The target is a TetR family transcriptional regulator C-terminal domain-containing protein from Paracoccaceae: MKARTVGGERPQRLTPEDRRRLIIETTIAGLARGGPEHWTLRQVSRDLGVAPSLITYFFSTWSDLLVGAYQELAERFEAQFSEIANRSGLSARDRLDLYIDAFFSDAWMGEDIAGVYVAFWALGRSETRLRAEMERFSDMTRRDLFPLIQEHAADCGFEGDIATVAETFLFLISGLWYEAAVNPGSVRNPGPGDRARSFIDFAFRHT

The starting design is a 75-residue minibinder: DDDDDDDEVKRFKEIMISLLSLLYDDDGDFSDDEVAELKLFMFYIYRYFLAYLRFRGGDDDDDDDDIDFLFRFLL

A model of the two together, with the target as the first chain:
């Protein structure tokens, strides 16, 4: 939910944090829309209508900005999905169903977000610091998701290889996301969330 | 030093071998619909990993060809 600024106040000053966030948002939008020729600090300054020095005050290099943009999206994901995975008063399966719903929500399957992640993959070939952040995100995702799957498996009395099921599930939802986000409408009858649930049902039915 | 394998490649191969073992372990009590759905799960995983290799890895042409070849032969 966005804080509302009302008329009559003096809303002319952006805090340093507000300015930093605006630079990040503009960068994310640029990654979503453009190709490699537009993925530059100079293009971000043009999109914002500011001198490059305003950007370099917060982010000394393109690599710093790119890592910052990735970290921002990773923090948003972590905040939402860690909360869901650890929410009190719900069964493991209920939390897993909420996780699946959020994963395939408009917030994470929007055309802009898909383009941004494809850009990050491409840039990760040449940006070592970005690649390190992607690995950190991958580890974090497993730390939230895998205990949730383990808890559900225990509830179902599953005695097989839980690690393999959990890893397979993560690869599957990533693949469903990729297909649905890159080619909207391509995963239907049923949609990606129901296919993910179908896998969970399949995996733990053979206990 | 040359033995630093990409962990995701290793995980992918283990997952696909496991799913193939399930699919071709003869007397699965799987219905035709379940077999079709399992193959579809494998397809989405394969597509994701092919994209991962093409955008993330630096020496990916040989791995892409090997994985595509294996997938077409086994499915």
């Amino acid at each position: 939910m966005k804080a509302r600024t009302v008329g009559g106040e003096r809303p002319q000053r952006l805090t340093p944090e507000d300015r930093r966030r605006l630079i990040i948002e503009t960068t994310i939008a640029g990654l979503a829309r453009g190709g490699p020729e537009h993925w530059t600090l100079r293009q971000v300054s043009r999109d914002l209508g500011v001198a490059p020095s305003l950007i370099t005050y917060f982010f000394s290099t393109w690599s710093d900005l790119l890592v910052g943009a990735y970290q921002e999206l990773a923090e948003r994901f972590e905040a939402q999905f860690s909360e869901i995975a650890n929410r009190s008063g719900l069964s493991a399966r209920d939390r897993l169903d909420l996780y699946i719903d959020a994963f395939f929500s408009d917030a994470w399957m929007g055309e802009d977000i898909a383009g941004v992640y494809v850009a990050f993959w491409a840039l990760g070939r040449s940006e070592t610091r970005l690649r390190a952040e992607m690995e950190r995100f991958s580890d974090m995702t497993r730390r939230d998701l895998f205990p949730l799957i383990q808890e559900h498996a225990a509830d179902c009395g599953f005695e097989g290889d839980i690690a393999t099921v959990a890893e397979t599930f993560l690869f599957l939802i990533s693949g469903l996301w990729y297909e649905a986000a890159v080619n909207p409408g391509s995963v239907r009858n049923p949609g990606p969330g129901d296919r993910a649930r179908s896998f969970i049902d399949f995996a733990f039915r053979h206990t | 030093d040359d033995d630093d394998d990409d962990d995701e490649v290793k995980r992918f191969k283990e997952i696909m071998i496991s799913l193939l073992s399930l699919l071709y372990d003869d007397d699965g009590d799987f219905s035709d619909d379940e077999v079709a759905e399992l193959k579809l799960f494998m397809f989405y995983i394969y597509r994701y990993f092919l994209a991962y290799l093409r955008f993330r890895g630096g020496d990916d042409d040989d791995d892409d060809d090997d994985i595509d070849f294996l997938f077409r032969f086994l499915l």

The site is mostly helical. The binder's first two helices lie against a largely nonpolar surface around the target's Phe171 and Leu172, bordered by charged residues such as Arg142, Glu167, Glu179 and Arg205. All the complexes here are computer models, and every binding outcome is a prediction drawn from them, not a measurement.

Each change is made to the binder, and each mutant is compared with the incumbent, the best design so far.

Q: What does Glu37Lys do in the second helix?

A: Predicted affinity is about the same, so the starting design stays. Glu37 hydrogen-bonds to the target's Ser198, which lysine only grazes. That bond appears dispensable.

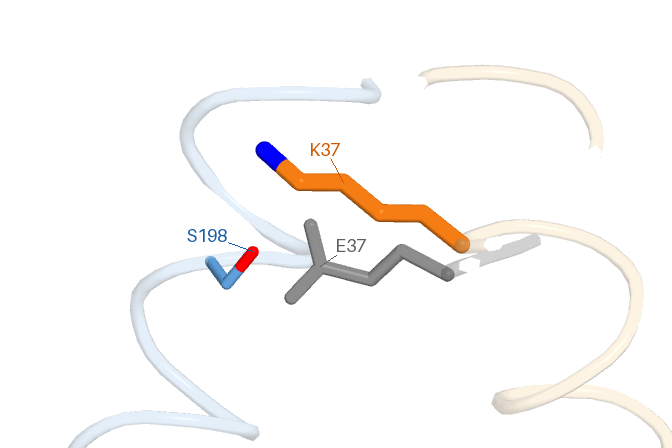
Glu37Lys beside the target's Ser198, with the old side chain gray, the new one orange and target residues blue. Only one of the repeated predictions is pictured each time, with dashes for its possible hydrogen bonds; the description keeps to bonds found in a majority of the models.

Q: What about Phe41Trp, one turn along?

A: This mutant is predicted to bind more tightly and becomes the incumbent. Tryptophan keeps phenylalanine's contacts with the target's Leu172, Ser198 and Phe199 and also reaches Phe202, so the larger ring probably covers more nonpolar surface. Elsewhere, binder Ala51 gains contact with the target's Trp121, while Glu37 loses its bond to Ser198.

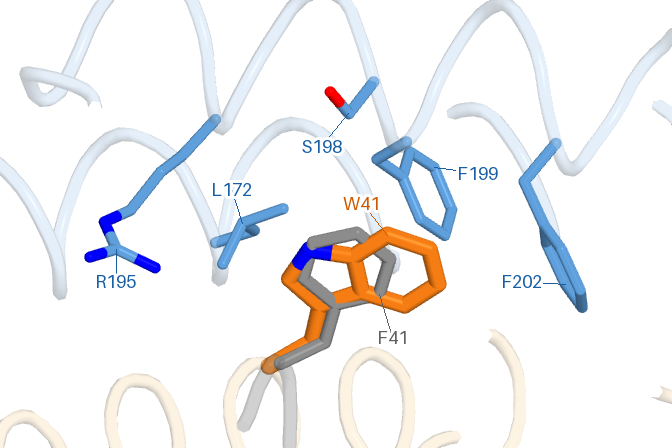
Phe41Trp with the target's Leu172, Arg195, Ser198, Phe199 and Phe202.

Q: How does Ile45Trp fare, another turn along?

A: It is far less likely to bind, by the model, and is dropped. Ile45 rests against the target's Phe171 and Leu172. The mutant has no reliable modeled placement, so its contacts cannot be read, but tryptophan may be too bulky here.

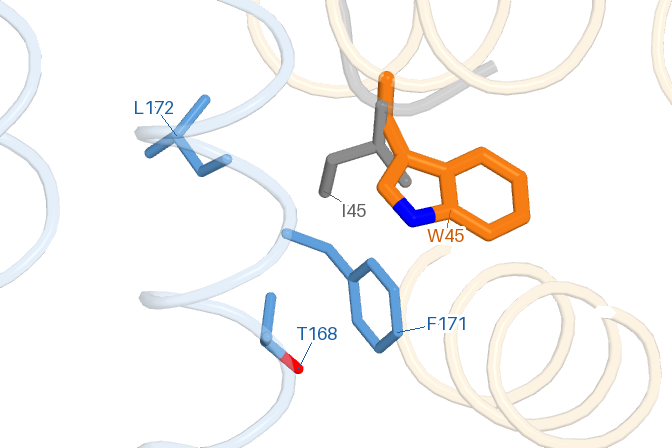
Ile45Trp with the target's Thr168, Phe171 and Leu172.

Q: What follows from Arg47Lys?

A: The score hardly moves, and the incumbent stands. Both side chains form a salt bridge with the target's Glu179, suggesting that either positive group will serve.

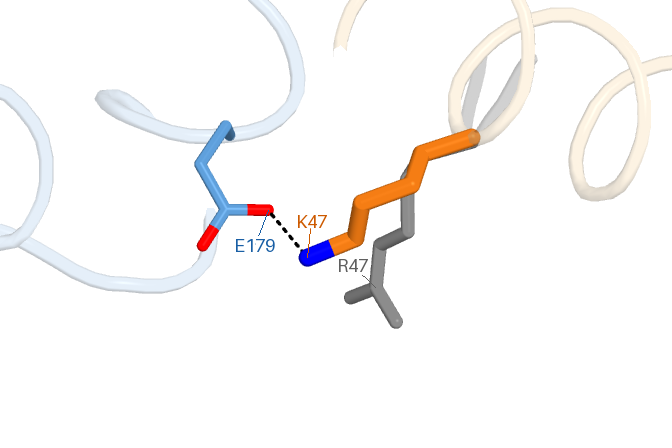
Arg47Lys with the target's Glu179.

Q: What happens with Glu34Met/Tyr48Asn?

A: Predicted affinity is much lower, and neither change is kept. Methionine trades a salt bridge with the target's Arg205 for contact with Phe202. Asparagine still meets the target's Ser174 and Gly175 but loses the tyrosine's contacts with Trp121 and Phe171. Either loss could matter, and this mutant cannot separate them.

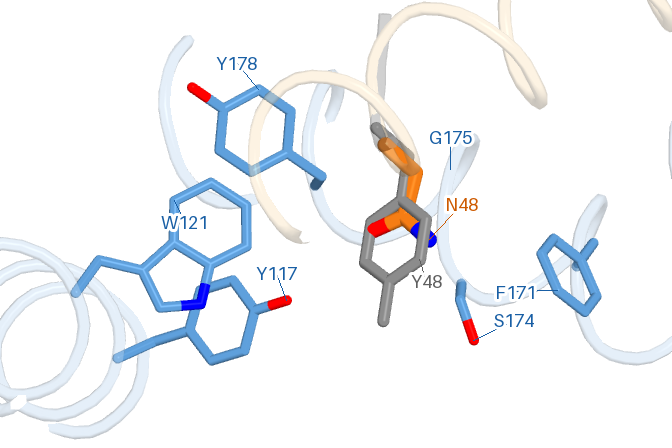
Tyr48Asn with the target's Tyr117, Trp121, Phe171, Ser174, Gly175 and Tyr178.

Q: Does Arg54Gln make a difference?

A: It is predicted to bind about as tightly, so the incumbent remains. There, Arg54 only brushes the target's Arg125. The mutant makes a backbone hydrogen bond to that residue, with no evident benefit.

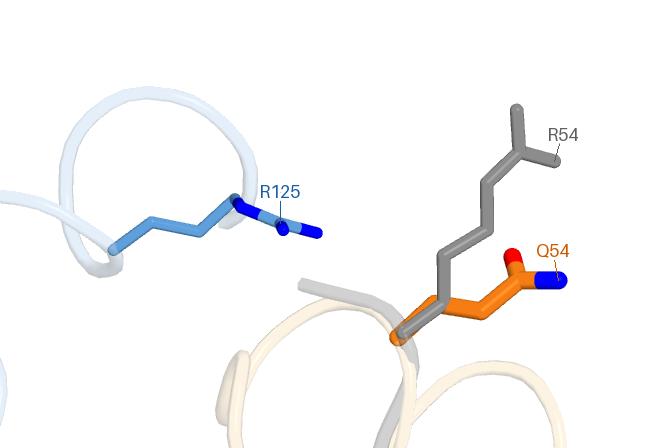
Arg54Gln with the target's Arg125.

Q: What does Arg11Gln do in the first helix?

A: The mutant is inferior by the score and is set aside. Arg11 forms a salt bridge with the target's Glu167 and lies against Phe171 and Arg142. Glutamine still touches Glu167 and Phe171, but the bridge is gone. That attraction seems to outweigh any repulsion from Arg142.

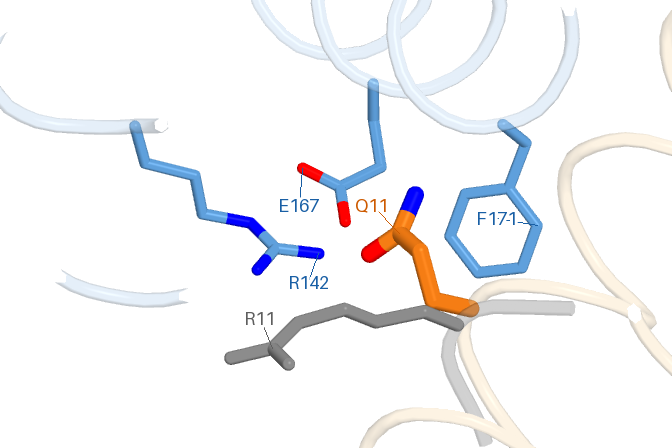
Arg11Gln with the target's Arg142, Glu167 and Phe171.

Q: How does Ala51Leu/Arg54Tyr compare?

A: Predicted affinity is higher, and both changes join Trp41 in the incumbent. Leucine keeps alanine's contact with the target's Tyr178, though not with Trp121. Tyrosine makes a backbone hydrogen bond to the target's Arg125 and also lies against it, as binder Phe55 now does. Gln54 made such a bond without a gain, so the added packing may be what helps, but neither change can be credited alone.

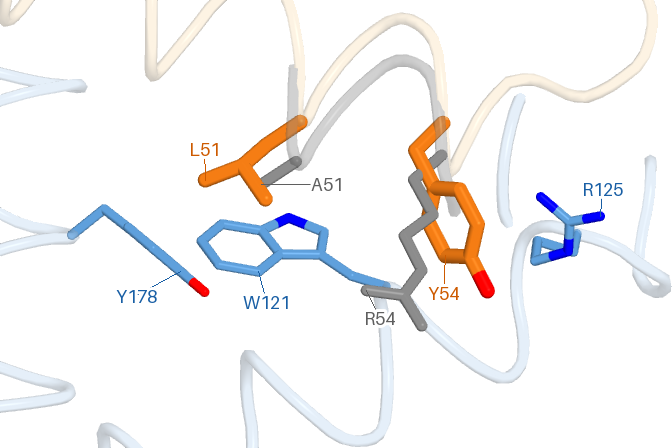
Ala51Leu/Arg54Tyr with the target's Trp121, Arg125 and Tyr178.

Q: What is the effect of Glu8Ile?

A: This mutant is predicted to bind more weakly, so Glu8 stays. Both residues touch the target's Phe171, but only glutamate pairs with Arg142. The lost salt bridge is the likely cost.

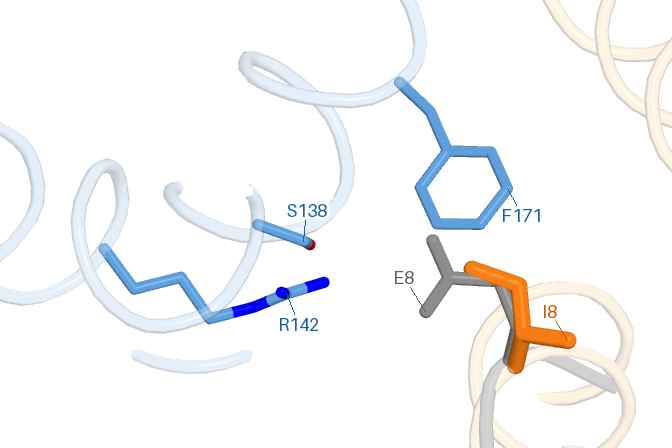
Glu8Ile with the target's Ser138, Arg142 and Phe171.

Q: What comes of Glu34Leu/Arg47Thr?

A: By the model, it is much less likely to bind, and the incumbent holds. Leucine meets the target's Phe202 in place of the bridge to Arg205, while threonine loses the bridge to Glu179 and finds no lasting contact. Removing both charge pairs plausibly explains the drop, though their shares are unknown.

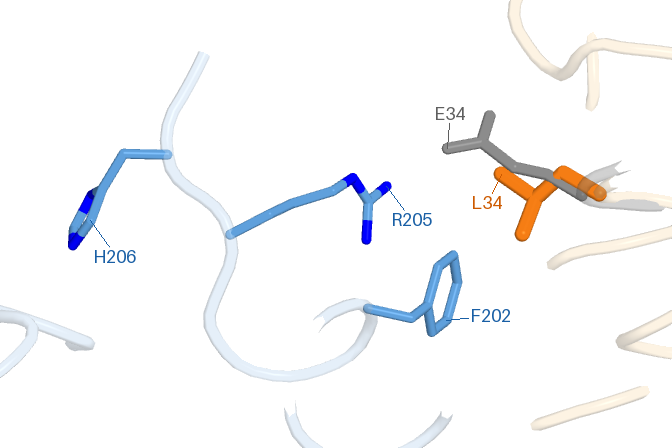
Glu34Leu with the target's Phe202, Arg205 and His206.

Q: And Phe55Thr, toward the end of the second helix?

A: It is superior by the score and becomes the incumbent. Phenylalanine lies against the target's Trp121, Ala122 and Arg125. Threonine hydrogen-bonds to the backbone of Trp121, forms a backbone-to-backbone bond with Arg125, and nestles against Gly124, Arg131 and Met134. Binder Leu51 also gains contact with Trp121. A small polar side chain apparently suits this spot, where target backbone is within reach.

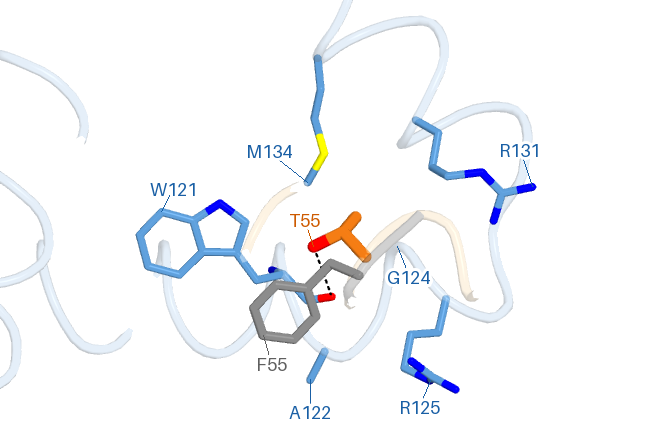
Phe55Thr with the target's Trp121, Ala122, Gly124, Arg125, Arg131 and Met134.

Q: What does Asp1Ser do at the start of the chain?

A: Predicted affinity is essentially unchanged, and Asp1 stays. Neither residue makes sustained contact with the target.

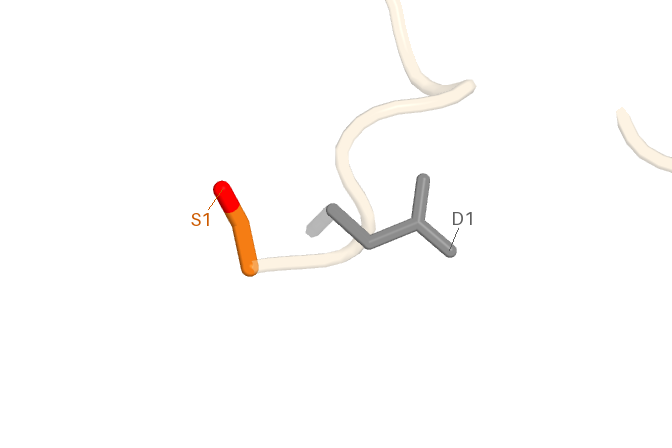
Asp1Ser, with the old binder laid onto the new pose and no target residue near enough to draw.

Q: How does Arg11Lys/Phe71Tyr turn out?

A: It is about level by the score and is not adopted. Lysine reproduces arginine's contacts, including the bridge to the target's Glu167, which supports the idea that charge matters here. Position 71, in the third helix, has no consistent target contact with either ring.

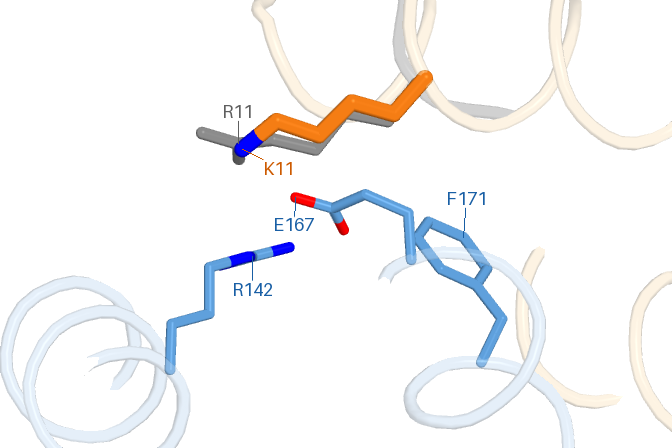
Arg11Lys with the target's Arg142, Glu167 and Phe171.

Q: What about Arg11Ser/Ile45Met?

A: The pair is predicted to bind far more weakly and is discarded. Serine loses the bridge to the target's Glu167 and scarcely reaches Phe171. Methionine keeps isoleucine's contacts and adds the target's Thr168, but binder Leu19 loses Thr168 and binder Tyr44 loses Leu172. The missing charge fits the Gln11 result, and methionine may also unsettle its neighbors.

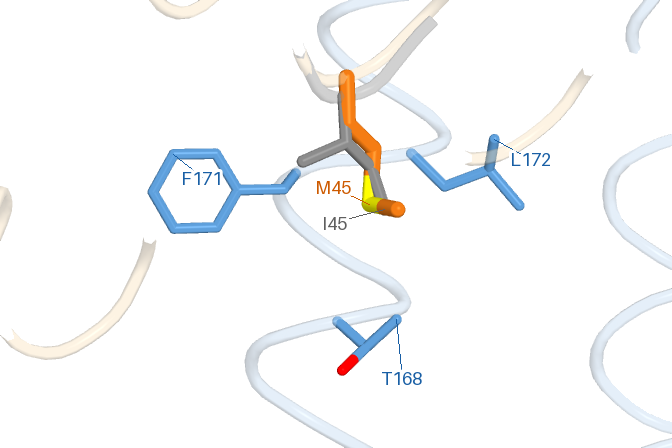
Ile45Met with the target's Thr168, Phe171 and Leu172.

Q: What results from Glu34Leu/Leu51Phe?

A: Predicted affinity is lower, so neither change is carried forward. Leu34 again exchanges the bridge to the target's Arg205 for contact with Phe202. Phe51 touches the target's Trp121 and Tyr178 as leucine does, but binder Thr55 loses its hydrogen bond to Trp121 and its contact with Arg131. Either change could be responsible.

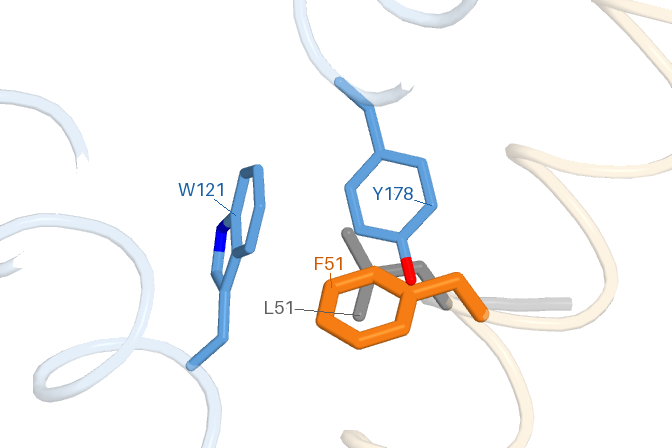
Leu51Phe with the target's Trp121 and Tyr178.

The best design overall carries Phe41Trp/Ala51Leu/Arg54Tyr/Phe55Thr. Its modeled interface is confident, and it is far superior to the start by the score: DDDDDDDEVKRFKEIMISLLSLLYDDDGDFSDDEVAELKLWMFYIYRYFLLYLYTRGGDDDDDDDDIDFLFRFLL

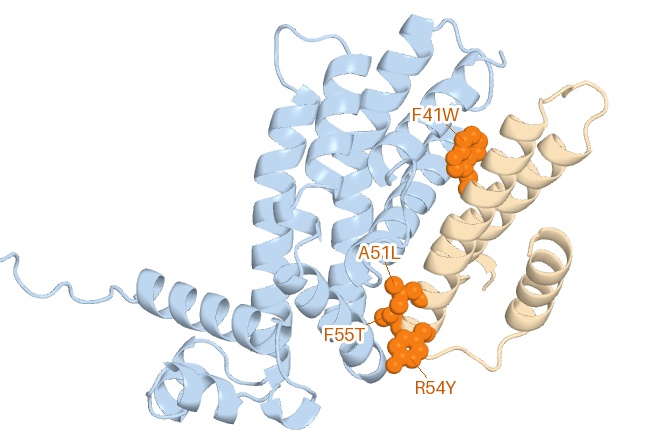
The final complex, with the target pale blue, the binder pale orange and the side chains that differ from the start as orange spheres.

The predictions favor a nonpolar center on the binder. Tryptophan at 41 reaches the target's Phe199 and Phe202, while Phe12, Ile15, Ile45 and Tyr48 surround the target's Phe171. Farther along the second helix, they favor Leu51 and Tyr54 together, against the target's Tyr178 and Arg125, and a small hydrogen-bonding threonine at 55.

Around that center, they favor complementary charges: binder Glu8 for the target's Arg142, arginine or lysine at 11 for Glu167 and at 47 for Glu179, and probably Glu34 for Arg205. The changes to avoid are tryptophan at 45 and neutral residues at 8 or 11. Removing the charge at 34 or 47, shrinking Tyr48, and introducing Met45 or Phe51 also look unfavorable, though each was tried only alongside another change.